User: The target is a bacterial helix-turn-helix transcriptional regulator.

Target sequence: MAKLNAKLRAFGQAVRSERERQAISQEELADRAGLDRSYVGGVERGERNIGLLNIVKLSEALHVSPGVFFNMERSHG

Starting nanobody: QVQLQESGGGLVQPGGSLRLSCAASGSITSNNLVGWYRQAPGKQREPVAISLSEDITWYAEPVKGRFTISRDNAQNKVYLQMNSLKPEDTAVYYCWLFDLETWESSWGQGTQVTVSS

Modelled complex:
């Protein structure tokens, strides 16, 4: 539980960082991804165990590869 | 920690095909994301294709319809079939694995692909 929560928070922070880098709201990200705004908010806060299809939807809505959410903290490239 | 080794790169003419292989030292399981990145001279490393599971894949726009990623978990290998190659595909190609249980990335050393007439 604690280790899962830390991973979910790390993933959620990666999503939030990329969204904020692009200066868009949670509602705009949710709209682009076809997801509910409260779901996106929960994902960003590490409160939701997101599935792989929704990870792809988020990556496409942000115009990045899914890999960005797992490599983001190491590089600005 | 998983070690990755790419092979299958080389020199090929435009329109040609190559199949890259990536051998993993440990098991590739359903808890692993695997993928291919590439780095052209003077450019940043960029994602090419990512397999999130046997059924869920992502491709960068420049390679959609031309490249196919696949995995063989029984043999601990990841492949990239590259068809209709173009000079702009020239790069060092890196295998990537992310372990969702350990939250760790592993990278290969790279294999050169050169597309030139």
């Amino acid at each position: 539980m604690a280790k899962l929560n830390a991973k979910l928070r790390a993933f959620g922070q990666a999503v939030r960082s990329e969204r904020e880098r692009q200066a868009i709201s949670q509602e705009e990200l949710a709209d682009r991804a076809g997801l509910d705004r409260s779901y996106v908010g929960g994902v960003e806060r590490g409160e939701r165990n997101i599935g792989l299809l929704n990870i792809v939807k988020l990556s496409e809505a942000l115009h990045v590869s899914p890999g960005v959410f797992f490599n983001m903290e190491r590089s600005h490239g | 920690q998983v070690q990755l080794q790419e092979s299958g790169g080389g020199l090929v003419q435009p329109g040609g095909s190559l199949r890259l292989s990536c051998a993993a030292s440990g098991s590739i399981t359903s808890n692993n994301l695997v993928g291919w990145y590439r780095q052209a001279p003077g450019k940043q490393r960029e994602p090419v294709a990512i397999s999130l599971s046997e059924d869920i894949t992502w491709y960068a726009e420049p390679v959609k319809g031309r490249f196919t990623i696949s995995r063989d978990n029984a043999q601990n290998k990841v492949y990239l079939q590259m068809n209709s190659l173009k000079p702009e595909d020239t790069a060092v190609y890196y295998c990537w694995l992310f372990d969702l249980e350990t939250w760790e990335s592993s990278w290969g050393q790279g294999t050169q692909v050169t597309v030139s007439s």

Expert: All structures and binding changes here are computed predictions, not laboratory measurements.

User: Numbering each chain sequentially, what comes of the binder mutations L to I at position 52 and E to R at position 101?

Expert: Predicted binding is much weaker, so the starting design remains the parent sequence. Binder L52 in CDR2 rests against target L52, I55, V56 and P66, while E101 in CDR3 makes a backbone hydrogen bond to target K7. The variant has no reliable placement. Isoleucine may fit that hydrophobic patch poorly, or arginine may repel the lysine; this round cannot separate them.

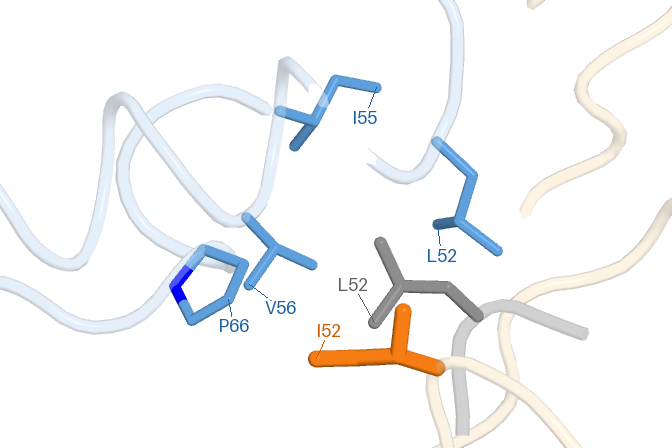
L to I at position 52 beside target L52, I55, V56 and P66, with the old side chain gray, the new one orange and target residues blue. Throughout, dashed lines are the polar contacts of just the one model drawn; a bond that most other predictions lack is treated as absent in the text.

User: What about E to T at position 104 with S to G at position 105?

Expert: Predicted binding is stronger, and both mutations enter the parent sequence. In CDR3, position 104 has no lasting target contact before or after, and glycine gives up serine's faint touch on target F70. Binder W96 now meets F70, so the benefit may come indirectly from how the loop settles.

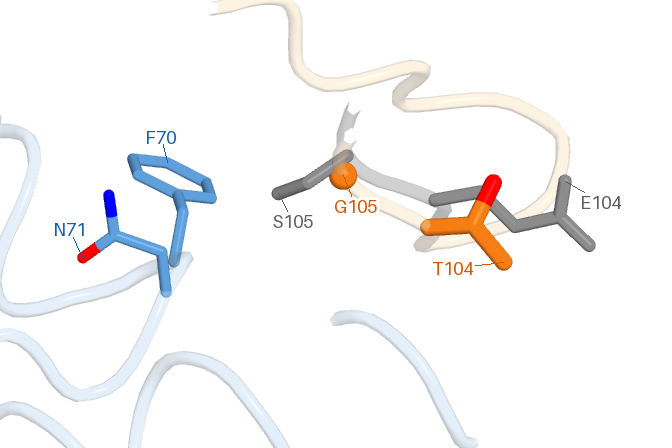
E to T at position 104 and S to G at position 105, with target F70 and N71.

User: And L to Y at position 33 with L to V at position 100?

Expert: This pair gives stronger predicted binding and is carried forward. In CDR1, Y33 keeps leucine's contact with target F70 and also reaches target L52. In CDR3, V100 retains the backbone hydrogen bond to target K7 but leaves F70, and elsewhere binder L52 loses target V56. A ring bridging two hydrophobic residues plausibly outweighs those losses, though neither mutation is isolated.

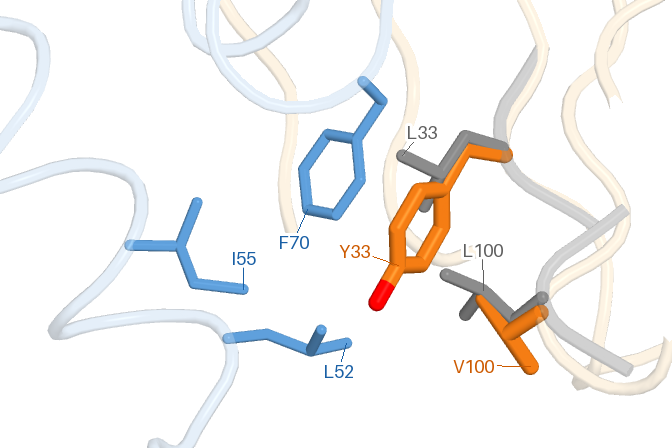
L to Y at position 33 and L to V at position 100, with target L52, I55 and F70.

User: How does S to I at position 53 fare with W to F at position 103?

Expert: Binding is predicted to be far weaker, and neither is kept. In the parent sequence, S53 of CDR2 only grazes target L52, whereas W103 of CDR3 lies against target K7, A10, F11 and F70. The variant cannot be placed with confidence. A smaller ring may underfill that site, and isoleucine may crowd CDR2.

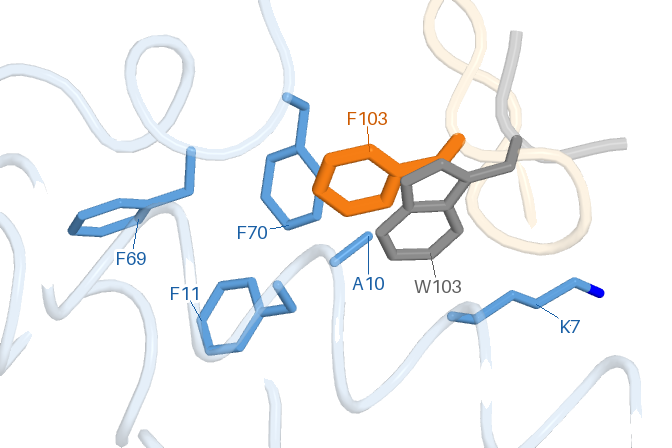
W to F at position 103, overlaid on the parent's pose, with target K7, A10, F11 and F70.

User: What happens with Y to D at position 33 and S to Y at position 53?

Expert: Predicted binding becomes much weaker, so the parent sequence stands. No dependable complex emerges. Aspartate would put a charge where Y33 covers target L52 and F70, which is probably costly, while tyrosine adds bulk where S53 just brushes target L52.

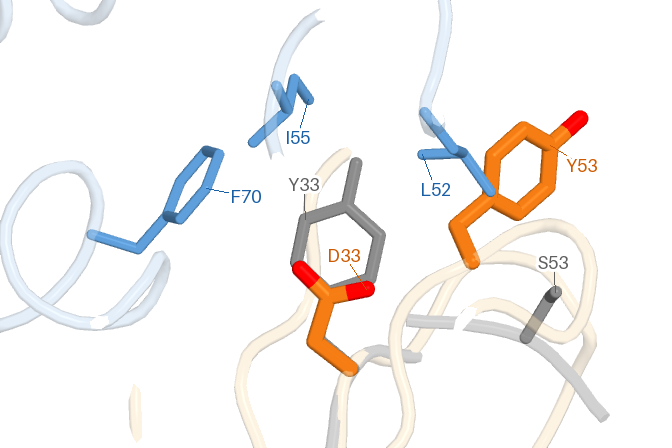
Y to D at position 33 and S to Y at position 53, overlaid on the parent's pose, with target L52, I55 and F70.

User: Take S to V at position 53 with F to L at position 98.

Expert: The result is far weaker predicted binding, and both are dropped. V53 rests on target L52, and L98 in CDR3 still meets target F70, but the binder shifts. Its Y33 gains target I55, and framework Y37 hydrogen-bonds to the backbone of target G67. Meanwhile binder I50 loses target P66, binder L52 loses target I55, and V100 loses its bond to target K7. Leucine may be a poorer partner for F70 than an aromatic ring, but valine could also be responsible.

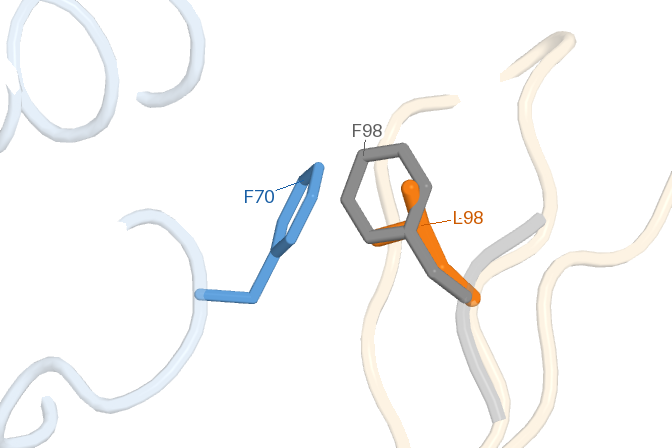
F to L at position 98 beside target F70, with the old binder overlaid on the new pose.

User: What of W to S at position 58 and W to Q at position 103?

Expert: Predicted binding is much weaker, leaving the parent sequence unchanged. W58 in CDR2 covers target S65 and P66, and W103 occupies the site around target F11. With smaller polar residues at both, no credible arrangement is found, probably because so much nonpolar surface disappears.

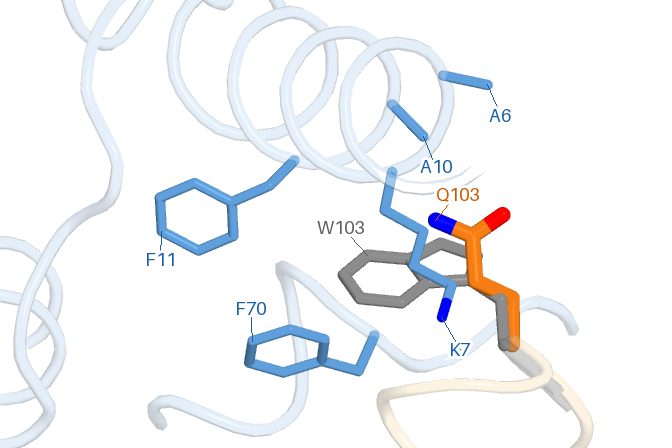
W to Q at position 103, overlaid on the parent's pose, with target K7, A10, F11 and F70.

User: And F to T at position 98 with E to Q at position 101?

Expert: These make predicted binding far weaker and are discarded. The binder's position becomes uncertain. Threonine removes the ring that meets target F70. Glutamine could in principle keep E101's backbone bond to target K7, but lacks a negative charge to complement that lysine. Either loss might matter.

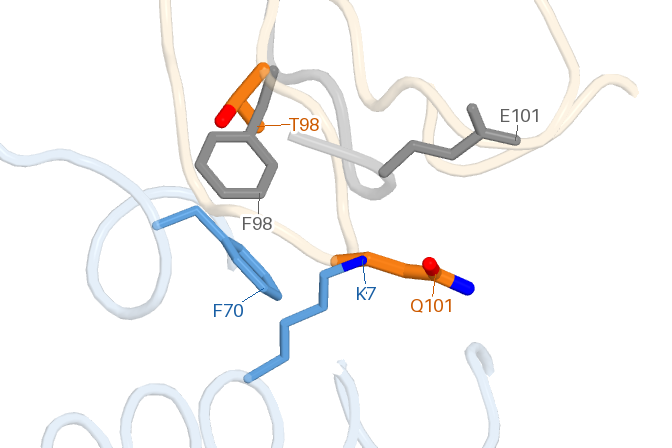
F to T at position 98 and E to Q at position 101, overlaid on the parent's pose, with target K7 and F70.

User: What does W to I at position 103 do alone?

Expert: It leaves predicted binding much weaker, so tryptophan stays. Replacing the side chain that spans target K7, A10, F11 and F70 is enough to lose a well-defined complex. Hydrophobicity alone seems insufficient here; the broad, flat indole ring probably matters.

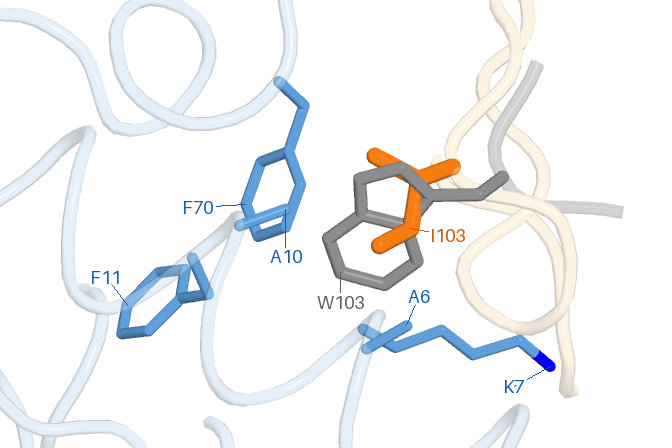
W to I at position 103, overlaid on the parent's pose, with target K7, A10, F11 and F70.

User: And L to I at position 52 by itself?

Expert: Predicted binding is far weaker, and leucine is retained. Binder L52 fits against target L52, I55 and P66, whereas the isoleucine variant has no trustworthy placement. The two are equal in size, so shape is the likely issue: isoleucine branches nearer the backbone. This mutation could therefore account for the first round without the arginine.

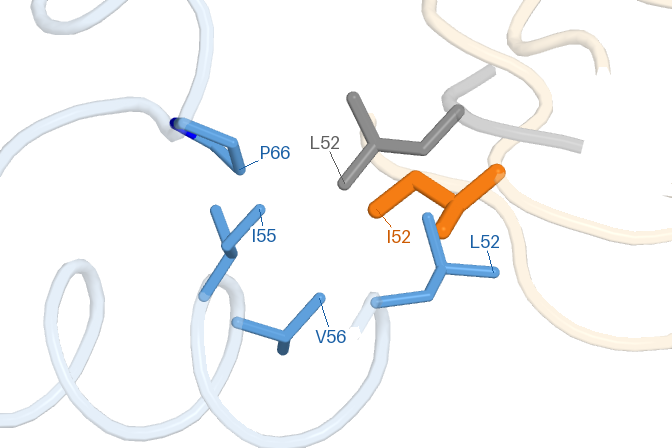
L to I at position 52, with target L52, I55, V56 and P66.

User: How about I to Y at position 50 with L to F at position 52?

Expert: Much weaker binding is predicted, and the pair is set aside. In CDR2, Y50 keeps target P66 and adds contact with G67, including a hydrogen bond to its backbone. F52 keeps target L52 and P66 but trades I55 for V56, and binder W103 loses target A10. These contacts do not readily explain so large a drop, though two bigger rings may strain the fit.

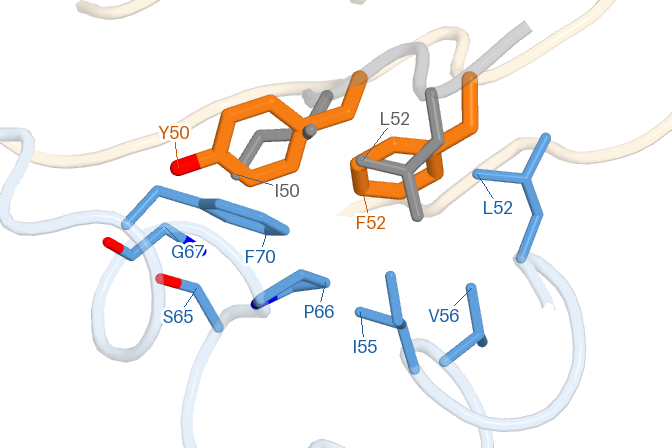
I to Y at position 50 and L to F at position 52, with target L52, I55, V56, P66 and G67.

User: What follows from L to T at position 52 and T to E at position 102?

Expert: Predicted binding turns far weaker, so neither is adopted. No clear binding geometry remains. Threonine is shorter and more polar than the leucine lying on target L52, I55 and P66. T102 in CDR3 has no persistent contact, making position 52 the likelier cause, although the added charge may contribute.

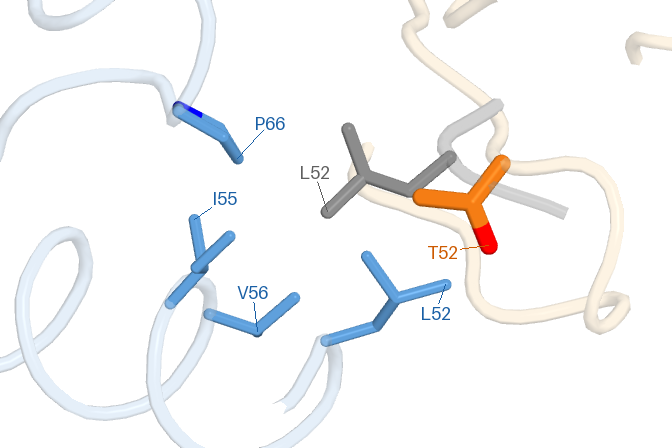
L to T at position 52, overlaid on the parent's pose, with target L52, I55, V56 and P66.

User: Consider Y to F at position 33 with W to F at position 103.

Expert: Predicted binding is weaker, and the parent sequence holds. F33 touches target L52 and F70 just as tyrosine does. F103 keeps target K7, A10 and F70 but no longer reaches F11. That shorter reach is a plausible cause, though the missing hydroxyl at 33 is not tested separately.

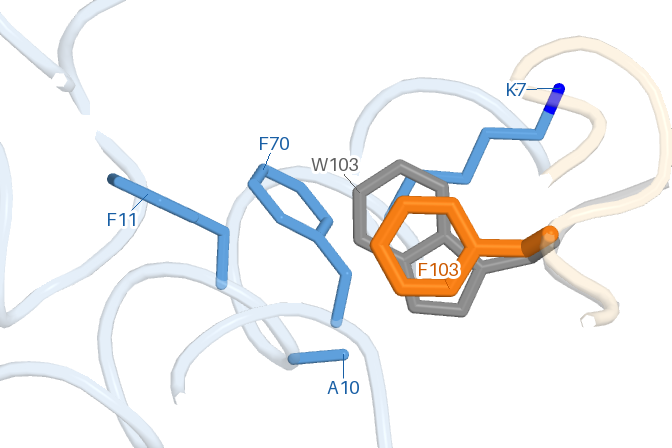
W to F at position 103, with target K7, A10, F11 and F70.

User: What about W to E at position 103?

Expert: With glutamate, predicted binding is much weaker, and the mutation is rejected. E103 touches only target K7, giving up A10, F11 and F70, and binder I50 loses target P66. An opposite charge near the lysine apparently cannot replace the hydrophobic contact.

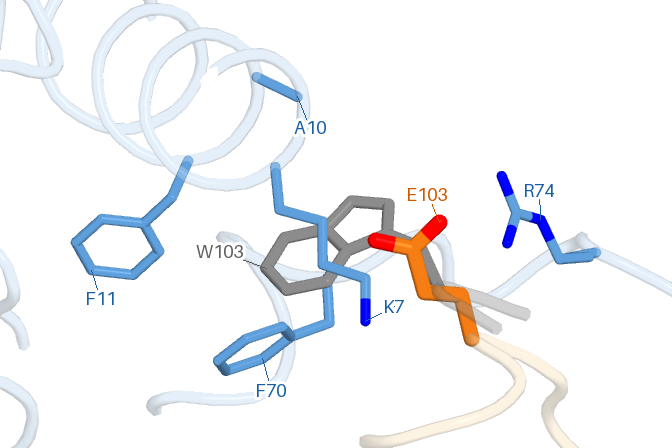
W to E at position 103, with target K7, A10, F11, F70 and R74.

User: And S to Y at position 53 on its own?

Expert: Binding is predicted to be weaker, so serine remains. Tyrosine turns a glancing touch on target L52 into fuller contact, so the contacts alone do not explain the decline. Isoleucine and valine here also appear in losing variants, suggesting that this part of CDR2 prefers a small residue.

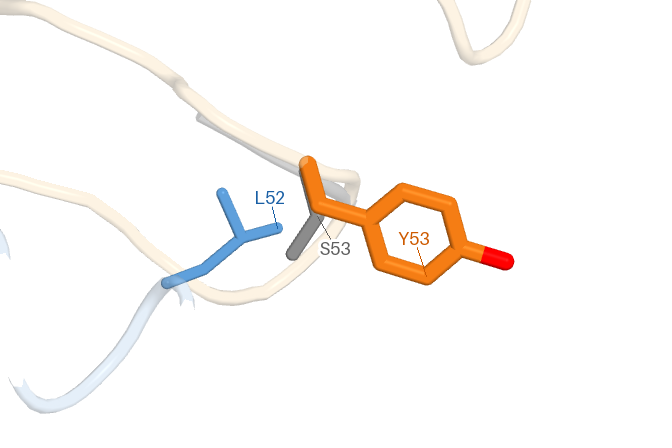
S to Y at position 53, with target L52.

User: How do W to K at position 58 and F to Y at position 98 fare?

Expert: Together they give far weaker predicted binding and are not kept. The variant finds no convincing position on the target. Lysine puts a flexible, charged chain in place of the ring over target S65 and P66, while tyrosine adds a hydroxyl that may be awkward to bury near target F70. Their shares of the loss are unknown.

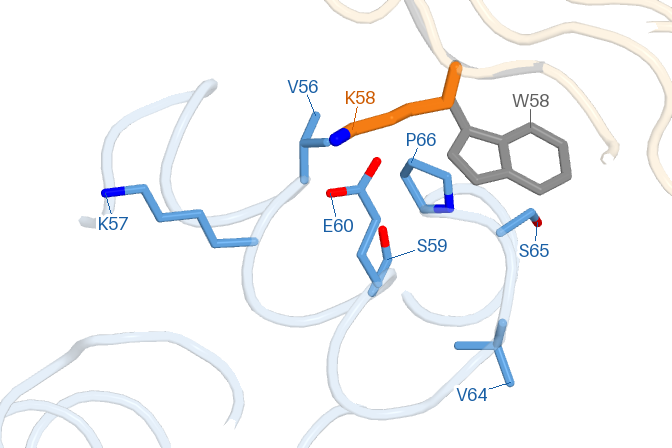
W to K at position 58, overlaid on the parent's pose, with target V56, E60, S65 and P66.

User: What about T to S at position 29 with W to F at position 103?

Expert: Predicted binding is much weaker, and the parent sequence is unchanged. Position 29 in CDR1 has no stable target contact with either residue. F103 again keeps target K7, A10 and F70 while losing F11, and binder I50 loses target P66. This supports a role for tryptophan's reach, without clearly explaining why the drop exceeds that of the pairing with F33.

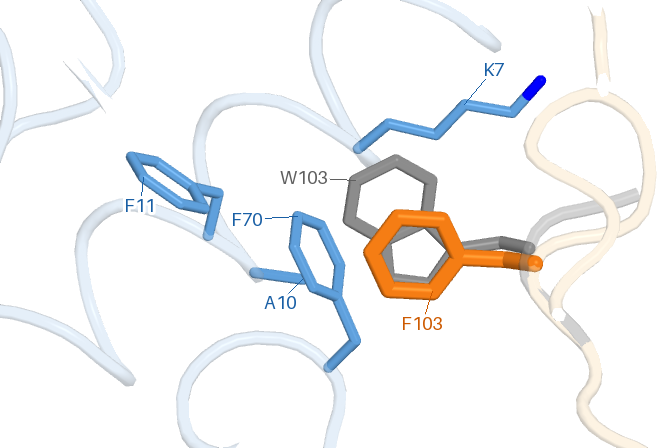
W to F at position 103, with target K7, A10, F11 and F70.

User: And W to Y at position 58?

Expert: Predicted binding is stronger, and Y58 joins the parent sequence. Tyrosine leaves target S65, keeps P66, and both touches and hydrogen-bonds to E60. The binder shifts: Y33 gains target I55, and Y37 meets target G67 and bonds to its backbone. Binder I50 loses target P66, binder L52 loses target I55, and V100 loses its bond to target K7. The same exchanges accompany weaker predicted binding in the sixth round, so the benefit plausibly comes from a ring that covers P66 while offering E60 a hydroxyl.

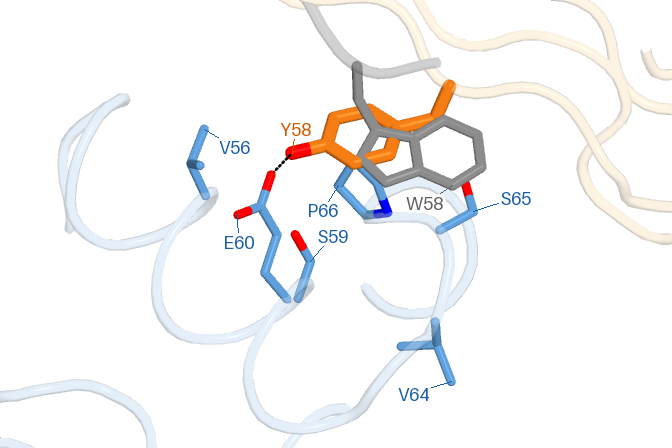
W to Y at position 58, with target V56, S59, E60, S65 and P66.

User: Which design comes out best overall?

Expert: The one carrying Y33, Y58, V100, T104 and G105, with a confidently modelled interface and far stronger predicted binding than the start.

Its sequence: QVQLQESGGGLVQPGGSLRLSCAASGSITSNNYVGWYRQAPGKQREPVAISLSEDITYYAEPVKGRFTISRDNAQNKVYLQMNSLKPEDTAVYYCWLFDVETWTGSWGQGTQVTVSS

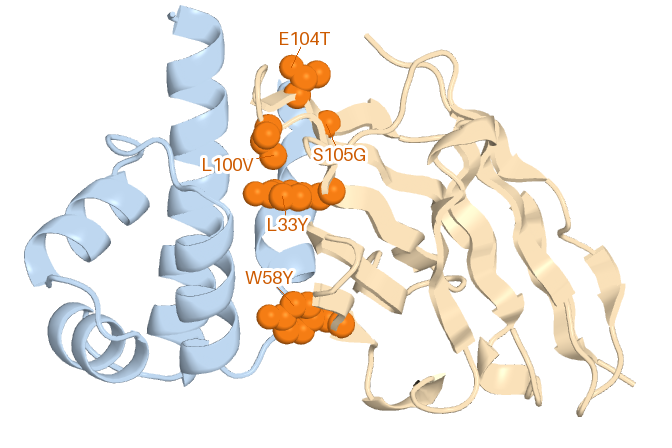
The whole final complex, target pale blue and binder pale orange, with side chains that differ from the start as orange spheres.

User: What does this target want from a binder?

Expert: The predictions favor closely fitted hydrophobic side chains, supported by hydrogen bonds. Binder position 103 wants tryptophan, which in the final complex contacts target L4, K7, L8, F11 and I50. Aromatic Y33, W96 and F98 gather around target F70, with Y33 extending to target L52 and I55. In CDR2, leucine at 52 suits target L52 and P66, I56 covers target L52 and V56, and tyrosine at 58 links target P66 and E60. Binder Y37, R45 and T104 add hydrogen bonds to target G67, N71 and K7, respectively.

The predictions argue against smaller or charged residues at 103, isoleucine at 52 and bulk at 53. Paired mutations also suggest caution with other replacements at 52, charge at 33 or 58, and replacing F98. Extra contacts alone do not ensure stronger predicted binding.